Researcher: A proline set in a run of glycines marks this site on the target, a DUF2442 domain-containing protein. The binder is an antibody Fv.

Target: MGKLNIDIVATPVFNNNVCIDLLFEDGTRFYDKDHGIDFDLVIKEGPGGGWPNIDLRGSKEEVRAWLEANEWEDIDWMMEDWEE

Starting design: VH: QVQLVQSGAEVKKPGASVKVSCKASGYTFTYSFTNWMRQAPGQGLEWMGWIFSYDGRTTYADKFQGRVTFTLDTSISTAYMELSRLRSDDTAVYYCARKGEEGPGSGYWGQGTLVTVSS VL: DVVMTQSPLSLPVTLGQPASISCRSSQSPSHPDLRRLRHWYLQKPGQSPQLLIYLLSNRFSGVPDRFSGSGSGTDFTLKISRVEAEDVGVYYCMQILDLRLTFGQGTKLEIK

Here is the predicted structure of the unmutated complex.
Amino acid sequence: MGKLNIDIVATPVFNNNVCIDLLFEDGTRFYDKDHGIDFDLVIKEGPGGGWPNIDLRGSKEEVRAWLEANEWEDIDWMMEDWEE
Amino acid sequence: QVQLVQSGAEVKKPGASVKVSCKASGYTFTYSFTNWMRQAPGQGLEWMGWIFSYDGRTTYADKFQGRVTFTLDTSISTAYMELSRLRSDDTAVYYCARKGEEGPGSGYWGQGTLVTVSS
Amino acid sequence: DVVMTQSPLSLPVTLGQPASISCRSSQSPSHPDLRRLRHWYLQKPGQSPQLLIYLLSNRFSGVPDRFSGSGSGTDFTLKISRVEAEDVGVYYCMQILDLRLTFGQGTKLEIK
Repeated sequence: MGKLNIDIVATPVFNNNVCIDLLFEDGTRFYDKDHGIDFDLVIKEGPGGGWPNIDLRGSKEEVRAWLEANEWEDIDWMMEDWEE
Repeated sequence: QVQLVQSGAEVKKPGASVKVSCKASGYTFTYSFTNWMRQAPGQGLEWMGWIFSYDGRTTYADKFQGRVTFTLDTSISTAYMELSRLRSDDTAVYYCARKGEEGPGSGYWGQGTLVTVSS
Repeated sequence: DVVMTQSPLSLPVTLGQPASISCRSSQSPSHPDLRRLRHWYLQKPGQSPQLLIYLLSNRFSGVPDRFSGSGSGTDFTLKISRVEAEDVGVYYCMQILDLRLTFGQGTKLEIK
């Protein structure tokens, strides 16, 4: 189990000041198709740009599968930043 | 309306340090990034890094890693940039910048602080 | 490390004529939607920089509609439909990648 930090184009969804999901621009949510992984909201609005920054949490294989399913490019390069 | 007011110009000798302040007013300081840039005479803008007001997290551009430190005093809505081991090529105008509530991007910039390093 | 290449570096323009400034990044975000994290700034003579365009194409508050931004892939462009005397200054593009900001070298716009 580990984590991968990413920027993401999404709107955090809050309930009682706790981030419970992410809403993507196409209207889908993170937990609609999470491939067995979770996320933590690290930064609600990133520096200079305003998009959130998150940690994806799960097994390395599950996080890779999620990235592949969600149109990420250069995934091998991205996974070099994986933290156990 | 967001305003950023920086400390005044400084003249330093090589090897010294300088600390520039950036006081924010006009909105909540807590959940915002302060970016630091500099501009040498006749040159372009160069990003130095940022500090996040909420928890004090920092990121420094590689060129400045090991020489620059960002700090906060949230009680007075002020961010600080300290640059050590000054050289003549550190002579520049130093800027702080933050986003406003209108949207993303660094829409509000301080007036700049000239730091002159005389050799 | 990201390198932003801005062109032209010097842009003399006749009043009332269009102007175009382009930037190319050496590296783009790993998701296509994150490529919108690109902004344009103007530094008028003797002033601090001011934000013109954010998120590739949105005009900041108070920016005239003669300014527009667009882009795709590694390239993005600022256009001024009709240059006015107040547009003189140095234009900078900027990209955010992995929470780091990179500015282009600047384009000095002058009235000829």

How should I read the comparisons?

Modeller: Every structure and outcome here comes from computational prediction, not from an assay. Each round is compared with the parent, the best design so far. H: and L: mark the binder's heavy and light chains, and target residues have no prefix. Numbering runs sequentially along each chain, following no antibody scheme. The proline is P47, in the loop from E45 to W51.

Researcher: Will the target be bound less tightly after H:F33V with L:S30G?

Modeller: Yes, less tightly, by prediction. In the parent, the ring of H:F33 in CDR-H1 lies against I43, G46 and P47. L:S30 in CDR-L1 rests against W72 and M78 and shares a backbone hydrogen bond with E73. Both swaps remove side-chain surface, but the variant has no reliable pose, and neither can be blamed alone.

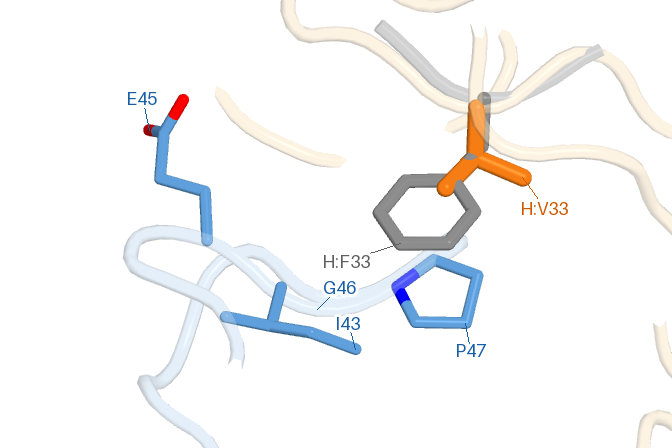
H:F33V laid onto the parent's pose near I43, E45, G46 and P47, with the old side chain gray, the new one orange and target residues blue. These views use one predicted model apiece and draw its polar contacts as dashes; the description keeps to bonds found in a majority of the models.

Researcher: Is H:K99Q an improvement over the parent?

Modeller: No, it's a predicted step backward. H:K99 in CDR-H3 forms a salt bridge with E45, which neutral glutamine cannot do. That may be the cost, though the variant's placement is too uncertain to confirm it.

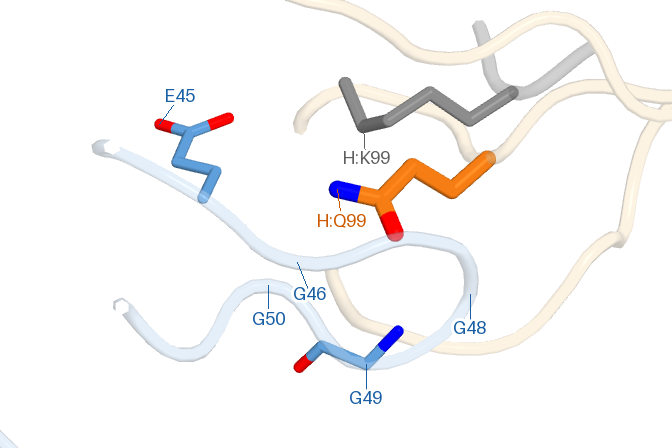
H:K99Q beside E45, G46 and G48 to G50.

Researcher: Is L:L34I with L:H39Q expected to enhance or reduce affinity?

Modeller: It is expected to reduce it. Both sit in CDR-L1, where L:L34 nestles among D7, I8, V9 and W72, and L:H39 touches G48 and hydrogen-bonds to its backbone. Isoleucine keeps the hydrophobicity and glutamine can still hydrogen-bond, so shape may matter at one or both positions. The new contacts are unresolved.

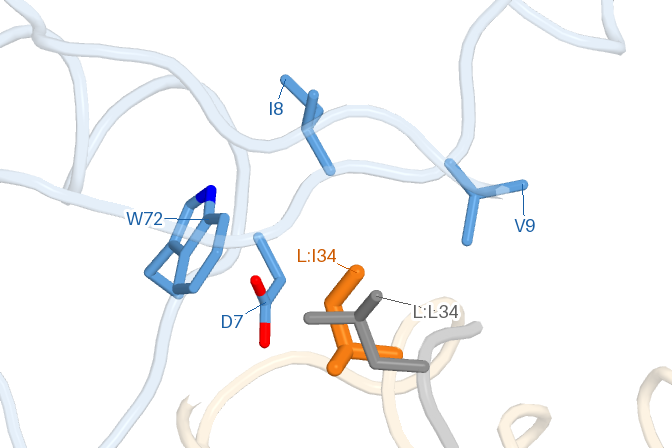
L:L34I among D7, I8, V9 and W72.

Researcher: Can I order L:S30V with L:H39Q without worrying about losing binding?

Modeller: No, binding is predicted to drop. Valine puts a branched, nonpolar group where serine meets W72 and M78, and the histidine bonded to G48 is replaced again. No dependable pose emerges. L:H39Q is a suspect because both pairs containing it fall behind, but neither isolates it.

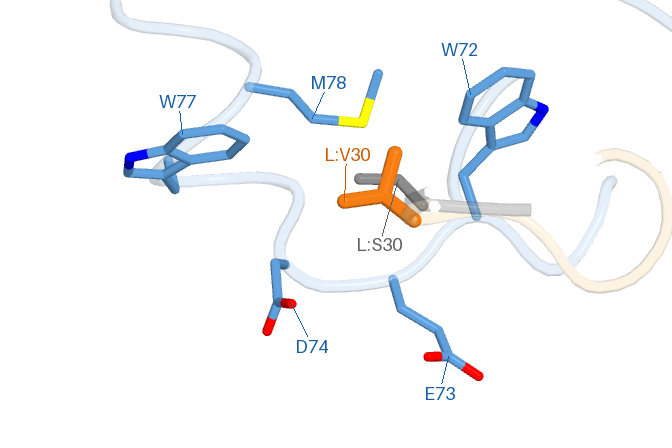
L:S30V near W72, E73, D74, W77 and M78.

Researcher: Is this binder improved by H:S106L?

Modeller: It appears not; modelled binding worsens. H:S106 in CDR-H3 only grazes G48. Leucine may be too bulky beside that loop, but without a trustworthy pose the contacts don't explain the loss. The starting design is still the parent.

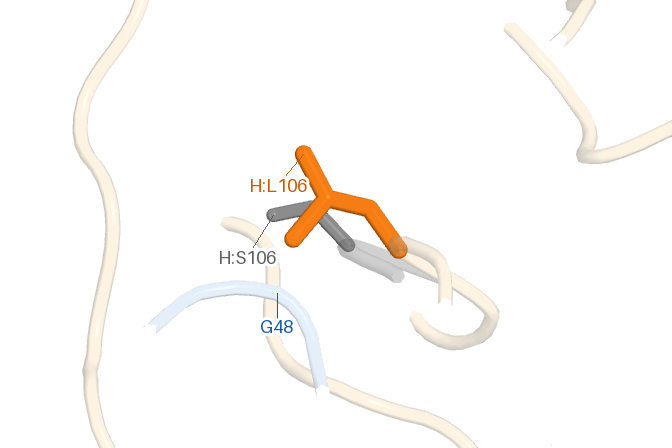
H:S106L next to G48.

Researcher: Characterise the binding outcome of H:Y31D with L:D98Q.

Modeller: Improved binding is predicted, and both swaps carry forward. Position H:31 in CDR-H1 makes no lasting target contact with either residue. In CDR-L3, L:D98 brushes D7, while L:Q98 brushes N5 and D7. Removing a negative charge near an aspartate plausibly eases repulsion, but such faint contacts cannot say which swap helps.

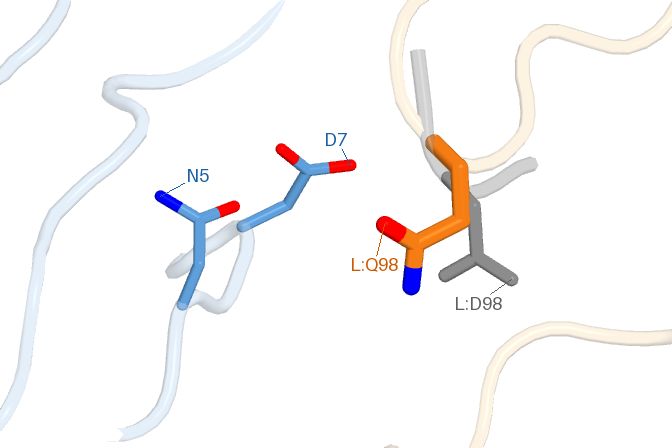
L:D98Q near N5 and D7.

Researcher: Will the target be held less tightly after L:H31K with L:L37T?

Modeller: Yes, the computed hold is looser. In CDR-L1, L:H31 leans on W72 and hydrogen-bonds to the N70 backbone, and lysine keeps only the W72 contact. L:L37 lies against W51, whereas the smaller threonine merely skims G49, G50 and W51. L:L34 picks up contact with W51, apparently too little to make up for the missing bond, the thinner packing or both.

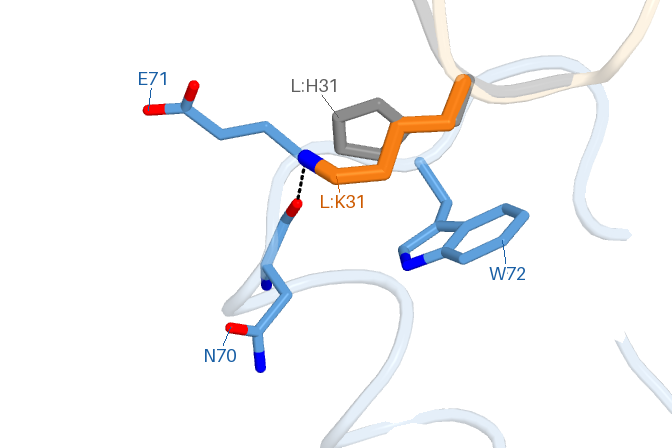
L:H31K beside N70, E71 and W72.

Researcher: Is L:Q98K an improvement over the parent?

Modeller: Yes, a predicted improvement, and it becomes the parent. Where glutamine hardly reaches N5 and D7, lysine lies against W77 and forms a salt bridge with D81, both in a helix. Its hydrocarbon stem suits an aromatic ring and its charged tip suits a carboxylate, which probably explains the gain. This swap comes alone, so the credit is its own.

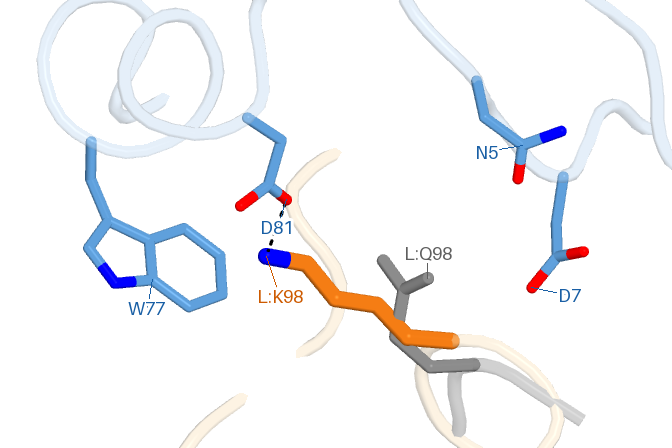
L:Q98K with N5, D7, W77 and D81.

Researcher: Should L:S30G with L:D33L enhance affinity or reduce it?

Modeller: It is expected to enhance it, and both swaps are kept. L:D33 touches V9 but sits close to the like-charged E25. Leucine keeps the V9 contact without the charge, a likely benefit, though the pair shares the credit. L:G30 gives up contact with W72 and M78 and some hydrogen bonding to E73, yet retains the backbone-to-backbone bond, which needs no side chain.

Elsewhere, L:K98 gains a hydrogen bond to the W77 backbone and settles against D81. L:L34 loses I8, and H:K99 loses its salt bridge with E45, so that bridge seems dispensable in this setting.

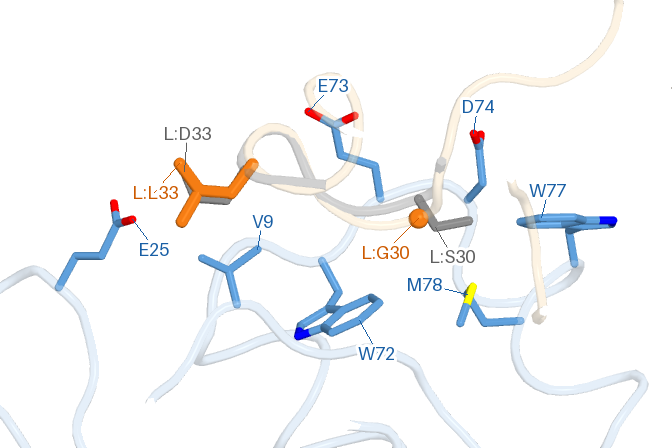
L:S30G and L:D33L with V9, E25, W72, E73 and M78.

Researcher: Can I order L:L33I without risking binding?

Modeller: No, predicted binding falls sharply. Isoleucine touches V9 as leucine does, and the only contact lost is between H:F52 and I43. Unlike leucine and aspartate, isoleucine branches right next to the backbone, so it might distort CDR-L1 and shift the fit. The contacts alone don't account for so large a drop.

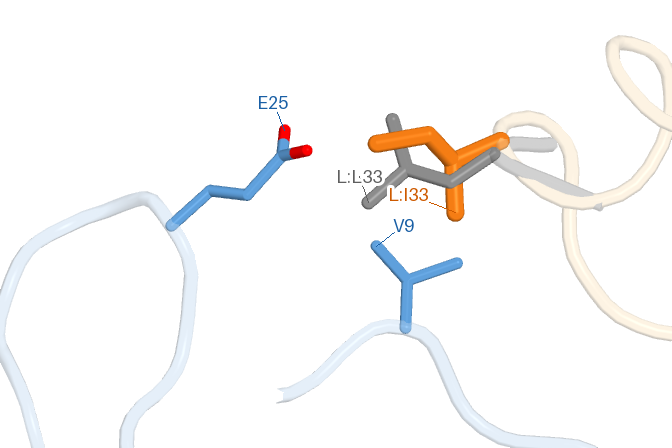
L:L33I beside V9 and E25.

Researcher: Is the binder improved by H:F33V with L:L37R?

Modeller: It appears not; computed binding worsens. Valine keeps P47 but loses the ring's reach to I43 and G46. L:R37 keeps W51, trades G49 for G48 and forms a salt bridge with D7. H:W50 also gains I43, H:R57 gains V42, and H:K99 regains its bridge to E45.

Added contacts evidently don't guarantee a better design. The lost aromatic cover may outweigh them, or arginine may be costly to bury, and this pair cannot separate those explanations.

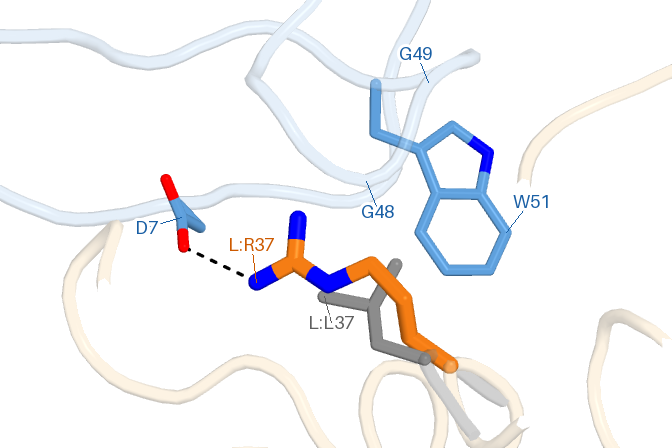
L:L37R among D7, G48, G49 and W51.

Researcher: Characterise the outcome of H:W50L with L:L99Q.

Modeller: Severely impaired binding, as modelled. H:W50 in CDR-H2 and L:L99 in CDR-L3 both press against P47. The smaller H:L50 still touches it, but L:Q99 leaves it, keeping N53 and hydrogen-bonding to N5. H:F33 also loses I43. Proline rings sit well against aromatic faces, so I infer that a new polar bond is poor compensation for thinning this hydrophobic enclosure.

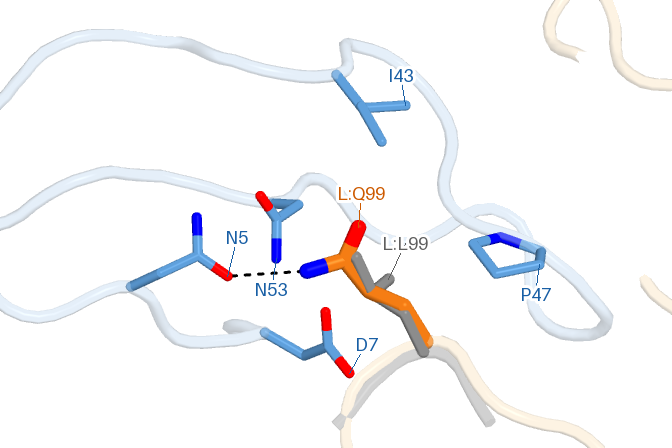
L:L99Q with N5, D7, I43, P47 and N53.

Researcher: Will the target be bound less tightly after L:R36A with L:L99K?

Modeller: Yes, less tightly in the prediction. Alanine removes the salt bridge from L:R36 in CDR-L1 to E25 and makes no consistent contact itself. L:K99 keeps P47 and N53 and adds a hydrogen bond to N5, while L:S28 bonds to D74 and L:K98 reaches M78. The lost bridge, or a charge placed beside the proline, may outweigh those gains.

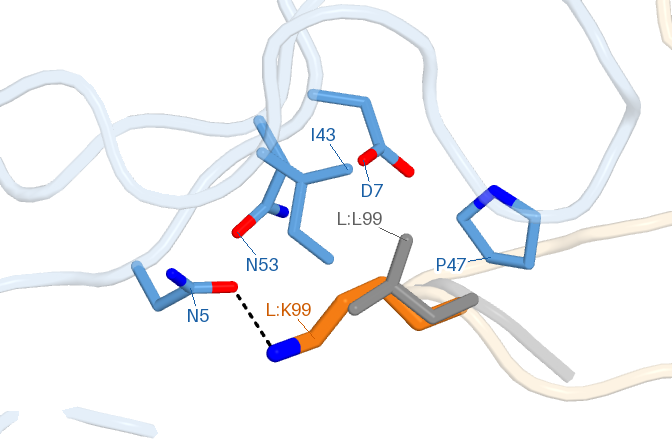
L:L99K with N5, D7, I43, P47 and N53.

Researcher: Is H:W50L with L:H31L an improvement over the parent?

Modeller: No, it's a large predicted step backward. The pair removes the tryptophan against P47 and the histidine that touches W72 and bonds to the N70 backbone. Leucine offers neither an aromatic face nor a side-chain hydrogen bond. Both patches may suffer, but the variant cannot be placed with confidence.

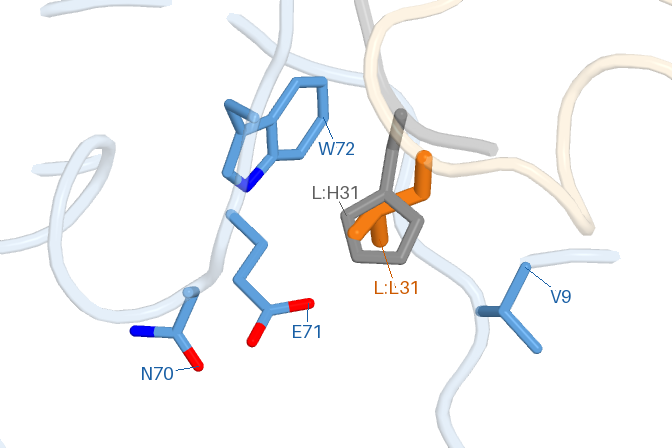
L:H31L near V9, N70, E71 and W72.

Researcher: Is H:W50A with L:R36V expected to enhance or reduce affinity?

Modeller: It is expected to reduce it greatly. Alanine scarcely reaches P47, and valine exchanges the E25 salt bridge for contact with W51. H:N35 now touches P47 and bonds to its backbone, and H:K99 meets E45, but L:K98 loses its bond to W77. Every variant lacking H:W50 falls far behind, which suggests the large ring matters, although it is never swapped alone.

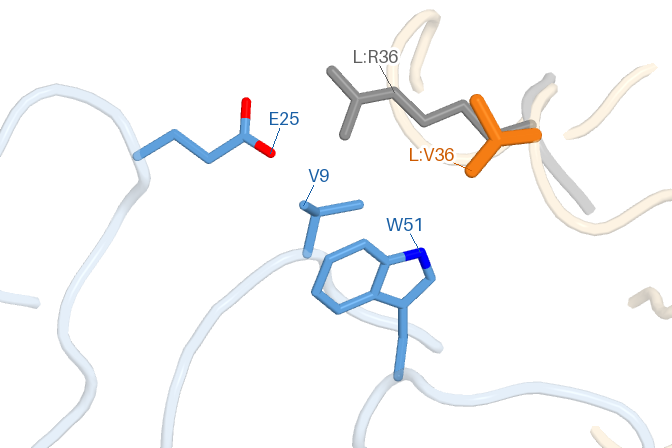
L:R36V with V9, E25 and W51.

Researcher: Which design comes out best overall?

Modeller: The one carrying H:Y31D, L:S30G, L:D33L and L:D98K, the last by way of glutamine. It is predicted to bind far better than the start, and its interface is modelled with confidence.

Its sequence: VH: QVQLVQSGAEVKKPGASVKVSCKASGYTFTDSFTNWMRQAPGQGLEWMGWIFSYDGRTTYADKFQGRVTFTLDTSISTAYMELSRLRSDDTAVYYCARKGEEGPGSGYWGQGTLVTVSS VL: DVVMTQSPLSLPVTLGQPASISCRSSQSPGHPLLRRLRHWYLQKPGQSPQLLIYLLSNRFSGVPDRFSGSGSGTDFTLKISRVEAEDVGVYYCMQILKLRLTFGQGTKLEIK

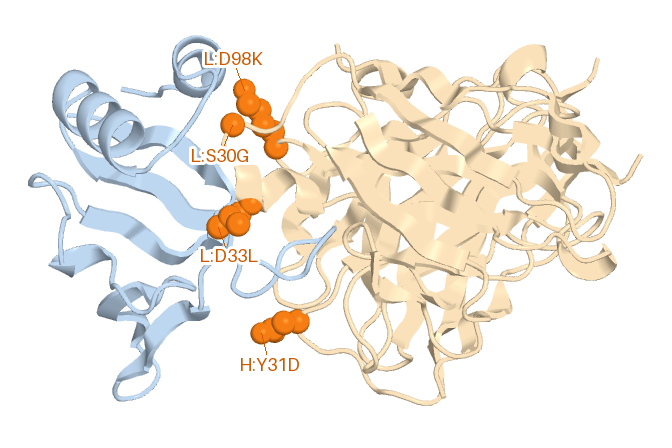
The whole final complex, with the target pale blue, the binder pale orange and side chains that differ from the start as orange spheres.

Researcher: What does this target want from a binder?

Modeller: The predictions favor an aromatic and hydrophobic enclosure for P47, made of H:F33, H:W50 and L:L99, with H:F52 against nearby I43. Along the glycine-rich loop, they favor nonpolar contact from H:P104, L:L37, L:L55 and L:I96, plus the L:H39 hydrogen bond to G48.

In CDR-L1, they favor leucines at L:33 and L:34 against V9, histidine at L:31 for N70 and W72, and a backbone bond to E73, for which glycine at L:30 suffices. The target's acidic side chains are met by positive ones: L:R35 at E73, L:R36 at E25 and L:K98 at D81, where the lysine also lies against W77.

Single swaps give the firmest guidance, favoring lysine at L:98 and arguing against isoleucine at L:33 and, in the starting design, glutamine at H:99 or leucine at H:106. Paired swaps more tentatively advise against shrinking the rings around P47, replacing the hydrogen-bonding histidines, putting acids near D7 or E25, or trading hydrophobic packing for an extra polar contact.